# Shaping a minibinder for a STAS/SEC14 domain

The target is a STAS/SEC14 domain-containing protein from a Myxococcales bacterium. Its binding site consists of helical segments and their neighboring loops. The starting binder is an 80-residue chain with two helices joined by a loop.

Target sequence: MPSPSELDSLLDHPWILRTYAPVYVMRFPAEPDDATLDAFCAARERWAQRARFSCAWVCDMSQLRTMPSAKQRRMFAEHLGRFEPHDVAWNHGSAIVAPNAVIKGALTAVFWMAPPKFPNQAFGSFDDALAWAKAQLAAPMSERAAG

Starting binder: DLEGMTKEELKKFFKKELKEFKENYKKNFNEIEEDYKAEKDKLSPEEKEAFKKLMKEIKEDGKEMLKEMKKQHKEILKKV

In silico complex, binder last:
């Protein structure tokens, strides 16, 4: 079974930070473009085919200046649907950092289209989100938020 | 995976699935509205306009998803 570090090259994308692996950070820029979002989704999906170890994620939207487009929200929802088997098996939790209710609402719309099968919680700061994600990873996986 | 279900079992399952989809849509729509109301006074005119656009797009997405679910349900029932 590959270790996290053996798969690092599959997550080589500008929006992915591996500093805290196996807590991974997806940090979106102020105005994400479609092509880079598509590449992000593809990289995560390729990684998921090989990554068979406990992990957690921080979805950092704190830098977003504009609401993701309807196309981008659907693209991400479709990605989450394809990614779901990995989330069910290995994701201890995803922490969310959102700058305001409009950006948070856009994510809620994504989660409505692709209901999460993993614990998730919104936070006002990256530090709080990271701490929560680390705590989730240290605990056994549960059926609490995933249903 | 729905294989092995009778036509009558599939119809019941699809009716339940549609009901749950509609309930979930309303729940999520209301959640977004409640969060917005709580922060509305702190939002810029641009952010308020983005919210209106978001809610319109969610309604359009909901209609399309429902249409696609019904189409898939009909296609599955033809095979039984």
């Amino acid at each position: 079974m590959p270790s996290p570090s053996e798969l690092d090259s599959l997550l080589d994308h500008p929006w992915i930070l591996r500093t805290y692996a196996p807590v991974y950070v997806m940090r979106f820029p102020a105005e994400p473009d479609d092509a880079t979002l598509d590449a992000f989704c593809a990289a995560r999906e390729r990684w998921a085919q090989r990554a068979r170890f406990s992990c957690a994620w921080v979805c950092d939207m704190s830098q977003l200046r504009t609401m993701p487009s309807a196309k981008q929200r659907r693209m991400f929802a479709e990605h989450l649907g394809r990614f779901e088997p990995h989330d069910v098996a290995w994701n201890h939790g995803s922490a969310i950092v959102a700058p305001n209710a409009v950006i948070k609402g856009a994510l809620t719309a994504v989660f409505w289209m692709a209901p999460p099968k993993f614990p998730n919680q919104a936070f006002g700061s990256f530090d709080d989100a990271l701490a929560w994600a680390k705590a989730q990873l240290a605990a056994p996986m549960s059926e609490r938020a995933a249903g | 995976d729905l294989e092995g279900m009778t036509k009558e079992e599939l119809k019941k399952f699809f009716k339940k699935e549609l009901k749950e989809f509609k309930e979930n849509y309303k729940k999520n729509f209301n959640e977004i509205e409640e969060d917005y109301k709580a922060e509305k006074d702190k939002l810029s005119p641009e952010e308020k306009e983005a919210f209106k656009k978001l809610m319109k797009e969610i309604k359009e997405d909901g209609k399309e998803m429902l249409k696609e679910m019904k189409k898939q349900h009909k296609e599955i029932l033809k095979k039984v």

Every structure here, and every gain, loss or unchanged outcome, is a computational estimate rather than a measurement. Each candidate adds mutations to the running best and is compared with it. Mutated residues always belong to the binder, and the partners they touch belong to the target.

## 1. Y36K, L43V, E57R

Binder Y36 grazes target A101, and L43 grazes N100 and V102. E57 rests on A70 and forms a salt bridge with R73. What follows from Y36K, L43V and E57R together?

The result is a large predicted loss, with no reliable bound structure. An arginine facing target R73 plausibly turns attraction into repulsion, though the other mutations may contribute.

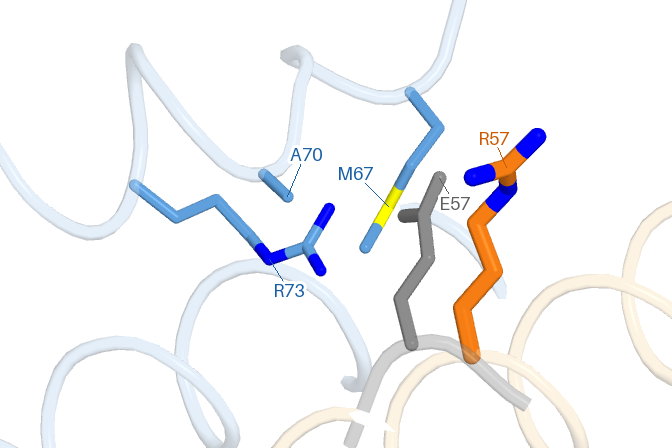
E57R near target M67, A70 and R73, with the old side chain gray, the new one orange and target residues blue. Each close-up shows one of several predicted models, with close polar atoms joined by dashes; the text counts only contacts that most of the models share.

## 2. I32A, F51H

I32 lies against target G105 and T108, and F51 against V102. How do I32A and F51H fare?

This candidate ranks lower. H51 still meets V102, but A32 only brushes T108. Although binder E31 gains a salt bridge with target K104, alanine is probably too short to cover the surface over G105.

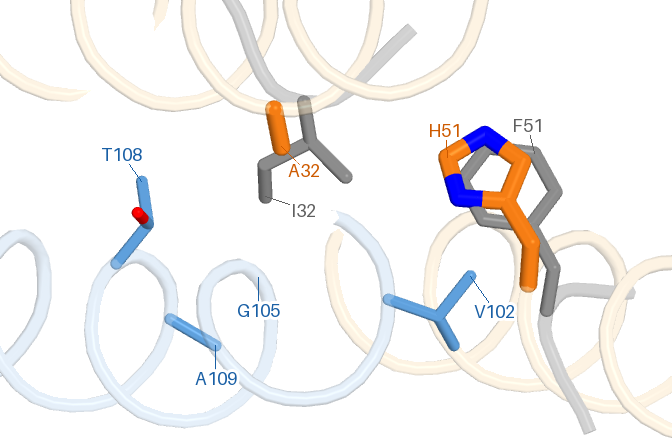
I32A and F51H with target V102, G105, T108 and A109.

## 3. E39Q, A50G, M65V

E39 hydrogen-bonds to the backbone of target A101, A50 skims M67 and V102, and M65 contacts W112 and M113. What do E39Q, A50G and M65V do?

By the model, the candidate is far less likely to bind, and its placement is uncertain. Glutamine may be a poorer backbone partner than glutamate, and glycine can loosen a helix, but neither effect is isolated.

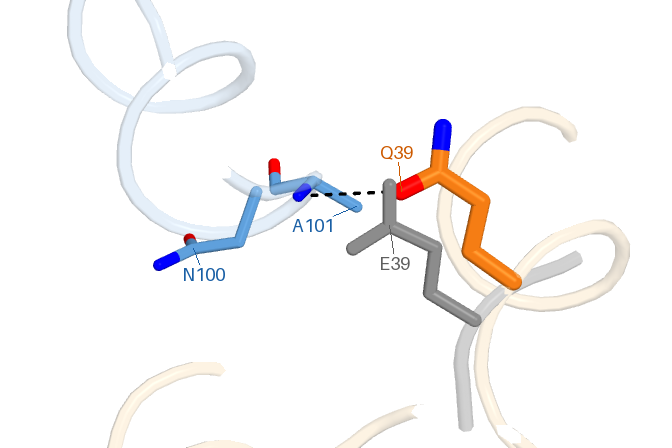
E39Q beside target N100 and A101.

## 4. E47L, A50D, M69R

E47 lightly touches target N100 and V102, A50 lightly touches M67 and V102, and M69 has no stable partner. Where do E47L, A50D and M69R rank?

They rank higher, and all three enter the running best. L47 now packs against N100 and V102, D50 meets M67, and R69 stays off the target. Leucine should suit the nonpolar V102 better than glutamate does, although the credit cannot be divided.

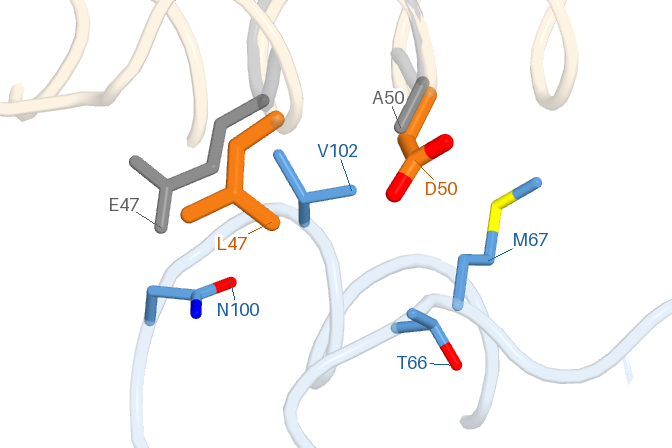
E47L and A50D with target T66, M67, N100 and V102.

## 5. F21T, I32E, L43I

F21 leans on target W112, I32 covers G105 and T108, and L43 brushes N100 and V102. What is expected of F21T, I32E and L43I?

The candidate is predicted to bind much worse. I43 reaches V102, and E32 gains a salt bridge with K104 and a hydrogen bond to T108. However, E32 leaves G105 and T21 leaves W112, suggesting that the polar links do not repay the lost nonpolar packing.

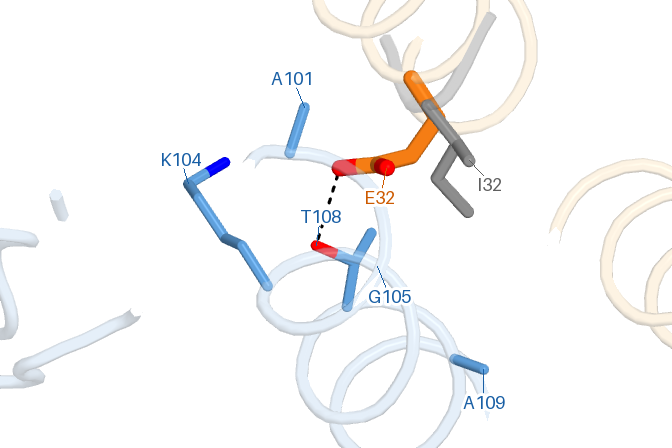
I32E among target A101, K104, G105, T108 and A109.

## 6. F21W, E31Y, D50Y

F21 contacts target W112, E31 skims T108, and D50 contacts M67. What happens with the aromatics of F21W, E31Y and D50Y?

They are predicted to diminish binding sharply. W21 stays on W112, Y31 has no lasting partner, and Y50 spreads over M67, P68, V102 and A106, hydrogen-bonding to R73 and the P68 backbone. Binder K53 and L54 both lose target M67, so the tyrosine may crowd its neighbors.

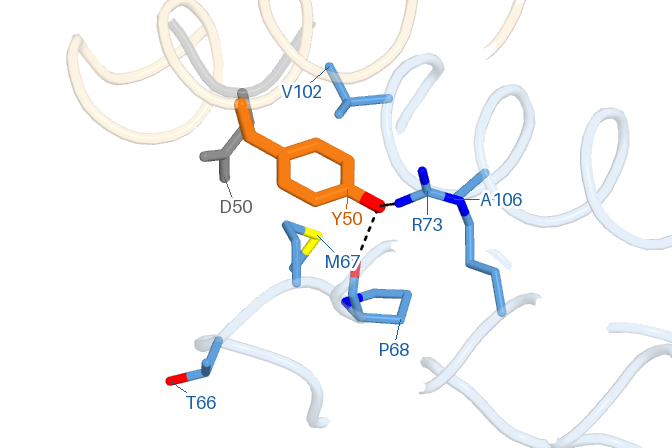
D50Y with target T66, M67, P68, R73, V102 and A106.

## 7. D35E, E57K

D35 forms a salt bridge with target K104, as E57 does with R73. How does the model judge D35E and E57K?

It predicts a loss. E35 keeps its bridge, but K57 gives up R73 and sits near the likewise positive R74. The bridge from binder D61 to R74 also disappears. As with E57R, positive charge seems ill suited to these arginines.

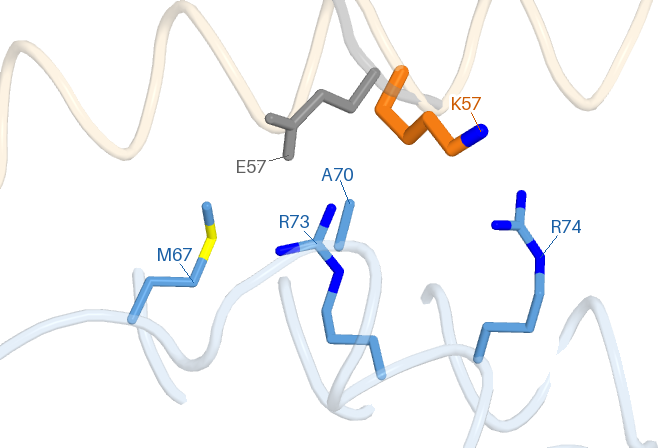
E57K near target M67, A70, R73 and R74.

## 8. Y36F, L54G, M65Y

Y36 now rests on target V102, L54 sits among M67, R73, G105 and A106, and M65 meets W112 and M113. What comes of Y36F, L54G and M65Y?

The candidate ranks far lower and yields no trustworthy complex. Removing the central leucine side chain probably leaves a cavity and weakens the helix, while tyrosine may be too bulky at position 65.

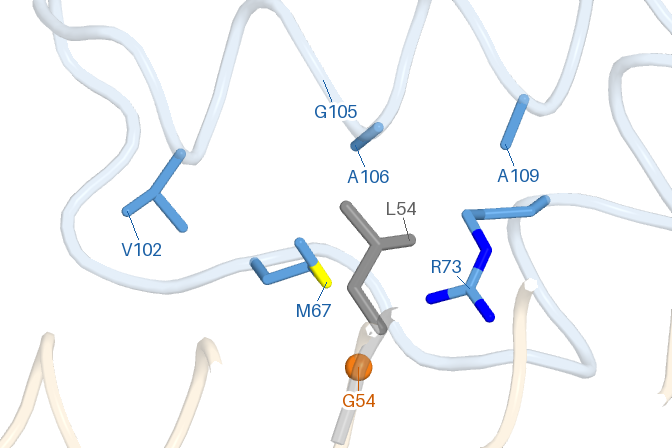
L54G with target M67, R73, V102, G105, A106 and A109.

## 9. I32Q, E64K

I32 packs against target G105 and T108, while E64 has no steady partner. What is the effect of I32Q and E64K?

Binding is predicted to be worse. Q32 keeps both partners and K64 finds none, but some packing elsewhere is lost, including binder M65 on target M113. Alanine, glutamate and glutamine at position 32 have all accompanied losses, hinting that a sizable nonpolar side chain matters there.

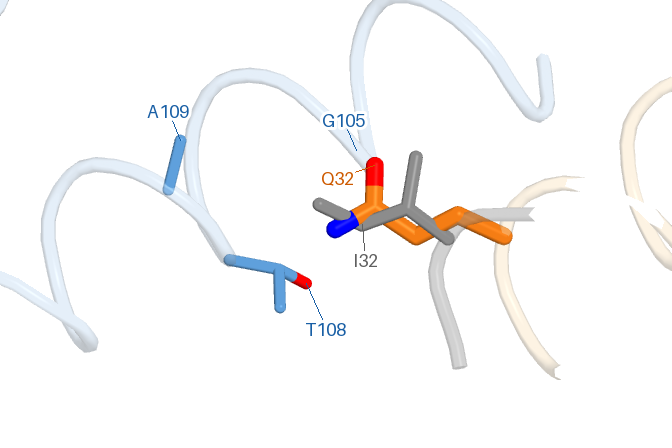
I32Q beside target G105, T108 and A109.

## 10. N24D, E31I, E64Q

N24 just reaches target W112, E31 just reaches T108, and E64 makes no lasting contact. How do N24D, E31I and E64Q compare?

The ranking is about level, and the running best stays. D24 still grazes W112, while I31 and Q64 have no stable partners. These positions appear peripheral in this design.

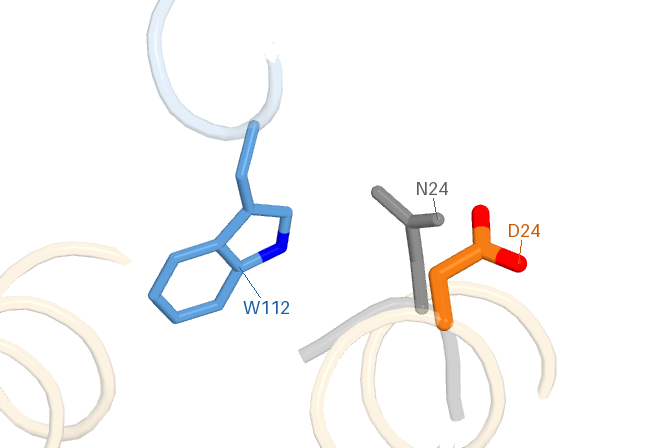
N24D next to target W112.

## 11. Y25E, I32S, E39M

Y25 lies on target W112, and I32 on G105 and T108. E39 contacts N100 and A101 and hydrogen-bonds to the A101 backbone. What about Y25E, I32S and E39M?

A steep predicted loss follows, without a dependable binding arrangement. Two nonpolar contacts turn polar, and methionine cannot replace glutamate's hydrogen bond. Any of these could be responsible.

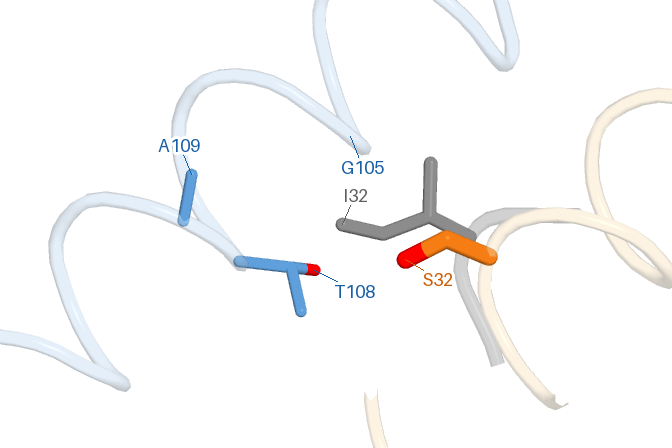
I32S, laid onto the earlier design's pose, with target G105, T108 and A109.

## 12. N28D, D61L

N28 touches target T108 and W112, and D61 forms a salt bridge with R74. What do N28D and D61L bring?

They are predicted to boost binding, and both join the running best. D28 keeps its partners and adds a hydrogen bond to W112. L61 trades the bridge for packing on W112 and M113. Binder I58 shifts from A109 to W112, while F21 leaves W112 and M65 leaves M113. Nonpolar cover and the new hydrogen bond together seem to outweigh the lost bridge.

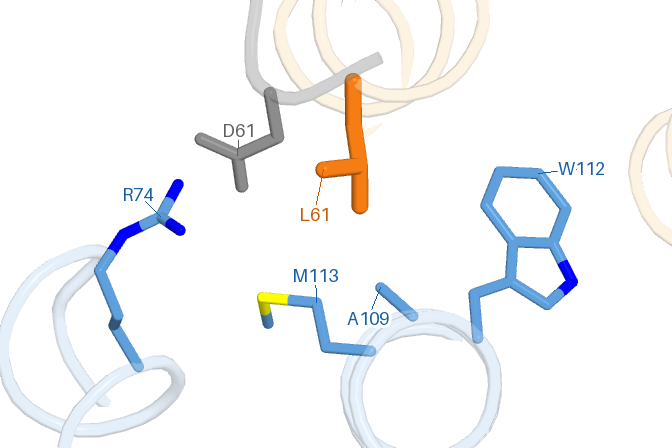
D61L with target R74, A109, W112 and M113.

## 13. Y25I, M65V

Both Y25 and M65 now contact target W112. How do the smaller side chains of Y25I and M65V perform?

This is a predicted gain, and both are carried forward. I25 stays on W112, and V65 meets M113. Binder L61 also reaches A109, and E64 forms a salt bridge with R74. Compact side chains may let the helices settle more snugly. M65V also appeared in candidate 3, so that loss probably reflects its companions or the earlier surroundings.

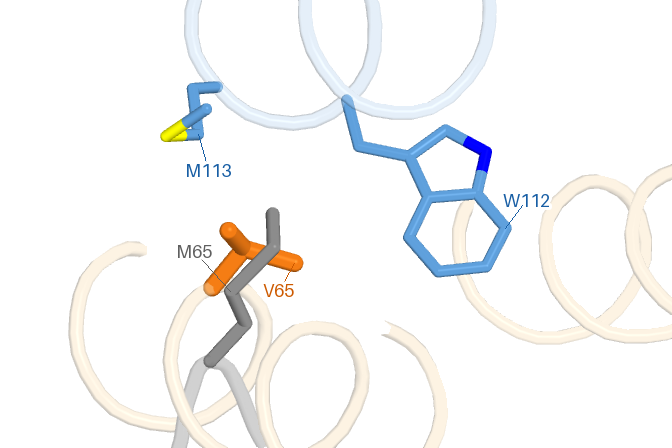
M65V beside target W112 and M113.

## 14. E8K, F51G

E8 has no regular target contact, and F51 packs against V102. What results from E8K and F51G?

Predicted binding hardly changes, so neither is kept. K8 stays off the target, G51 only skims V102, and binder L47 gains target R65. The ring seems dispensable here, perhaps because L47 also covers V102. This points toward I32A as the likelier problem in candidate 2, although that design lacked L47.

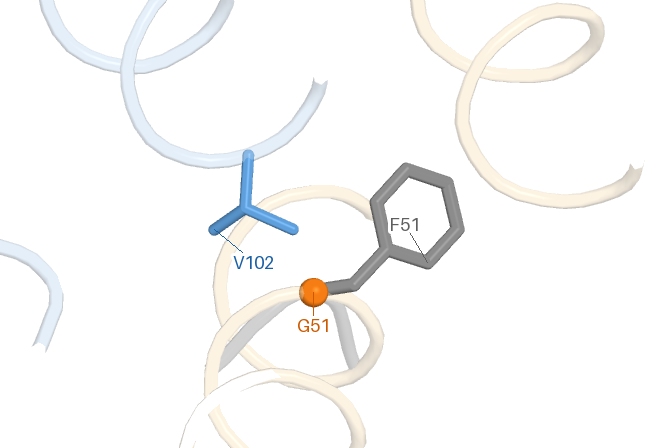
F51G next to target V102.

## 15. D1S, F13Y

Neither D1, at the start of the chain, nor F13, in the first helix, holds a target contact. Where do D1S and F13Y leave the design?

It ranks about the same, and the running best stands. S1 and Y13 also stay clear of the target, which probably explains the tie.

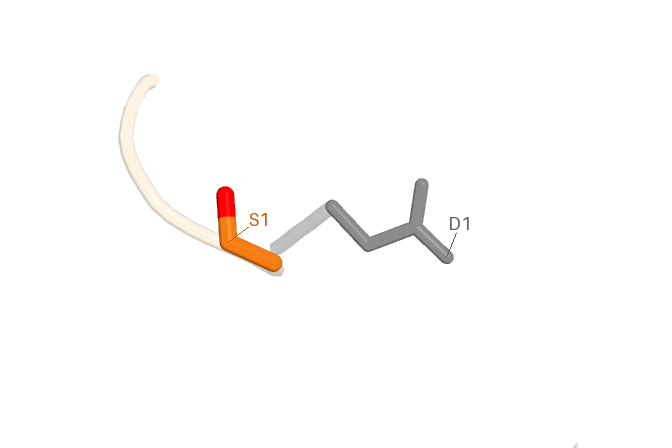
D1S, with no target residue close enough to draw.

## 16. K11R, E33K

K11 and E33, both in the first helix, lack steady target partners. Do K11R and E33K shift the prediction?

The effect is essentially neutral, and neither is retained. R11 and K33 find no partners either, so even a charge reversal appears tolerable away from the interface.

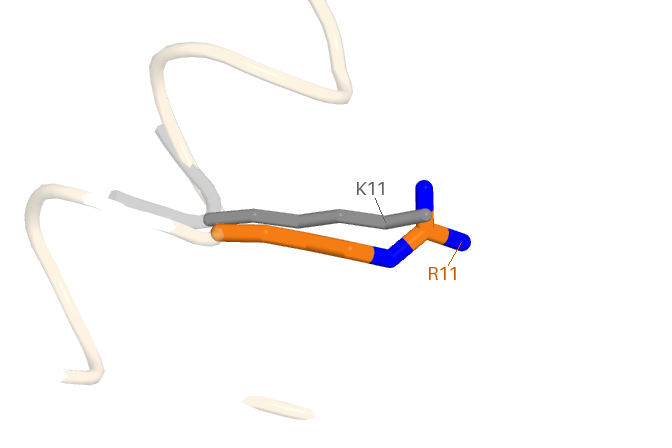
K11R, with no target residue near enough to show.

## 17. I25L, L43W, V65W

I25 contacts target W112, L43 now contacts N100, and V65 contacts M113. How are I25L, L43W and V65W received?

The model finds this candidate much less likely to bind and cannot place it with confidence. The tryptophans may be too large for these spots, as tyrosine may have been at position 65. Size cannot be the whole story at position 43, where valine and isoleucine also accompanied large losses.

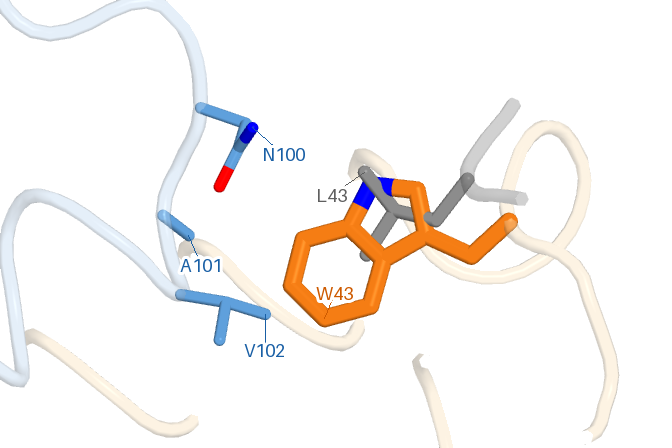
L43W, laid onto the earlier design's pose, with target N100, A101 and V102.

## 18. N30K, E33K, E57D

N30 and E33 make no lasting target contact, while E57 pairs with R73. What do N30K, E33K and E57D change?

The prediction barely moves, leaving the running best in place. K30 and K33 have no partners, and D57 preserves the salt bridge. Set beside E57R and E57K, this suggests that charge matters more than length at position 57.

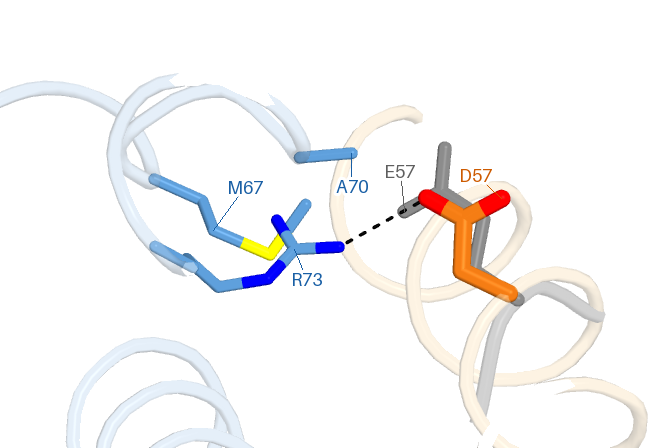
E57D near target M67, A70 and R73.

## 19. I25L, E46D

I25 rests on target W112, and E46 grazes T66. How do I25L and E46D rank?

They roughly tie with the running best and are not adopted. L25 and D46 keep the same contacts. Leucine therefore seems acceptable at position 25, implicating the tryptophans in candidate 17.

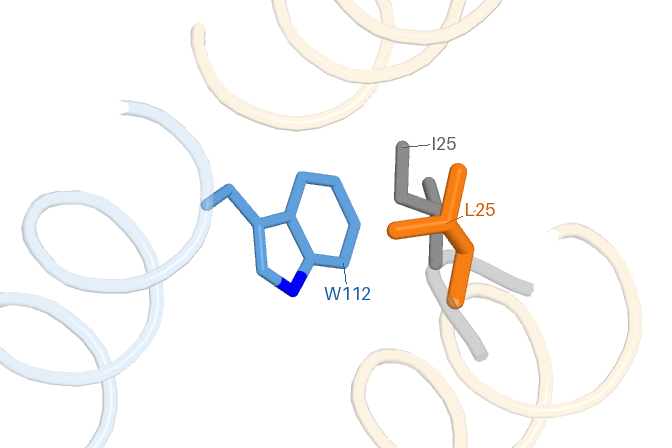
I25L against target W112.

## What this target favors

The overall best is candidate 13, carrying Y25I, N28D, E47L, A50D, D61L, M65V and M69R. It ranks far above the starting binder, and its interface is predicted with confidence.

Final binder: DLEGMTKEELKKFFKKELKEFKENIKKDFNEIEEDYKAEKDKLSPELKEDFKKLMKEIKELGKEVLKERKKQHKEILKKV

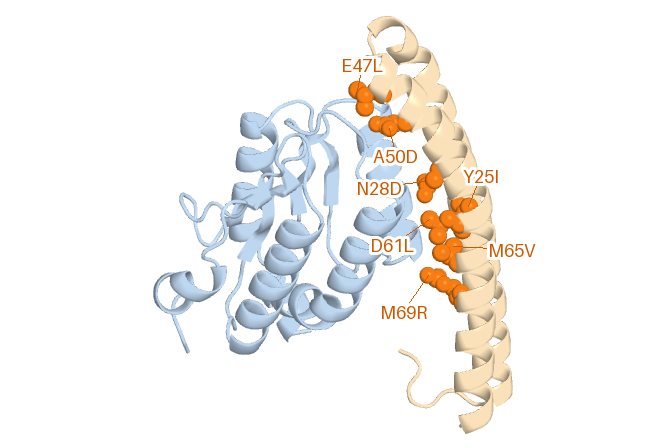
The whole final complex, with the target pale blue, the binder pale orange and side chains that differ from the start as orange spheres.

The predictions favor medium-sized nonpolar side chains along the interface, though mutations always came in groups, so individual roles are inferred. Binder I25, I58, L61 and V65 surround target W112 and M113, with leucine also acceptable at position 25. I32 covers target G105 and T108, L54 fills the space by M67, G105 and A106, and L43 and L47 meet the region around N100 and V102.

Acidic side chains are favored where they have a specific partner. Binder D28 hydrogen-bonds to target W112, E39 to the A101 backbone and D50 to the M67 backbone. Glutamate or aspartate at position 57 pairs with target R73, and E64 pairs with R74.

The predictions argue against positive charge at binder position 57, small or polar residues at 32, glycine at 54, replacing E39 or L43, and bulky aromatics at 50 or 65. Positions away from the target, such as 1, 8, 11, 30 and 33, appear tolerant, but the changes tried there bring no predicted gain.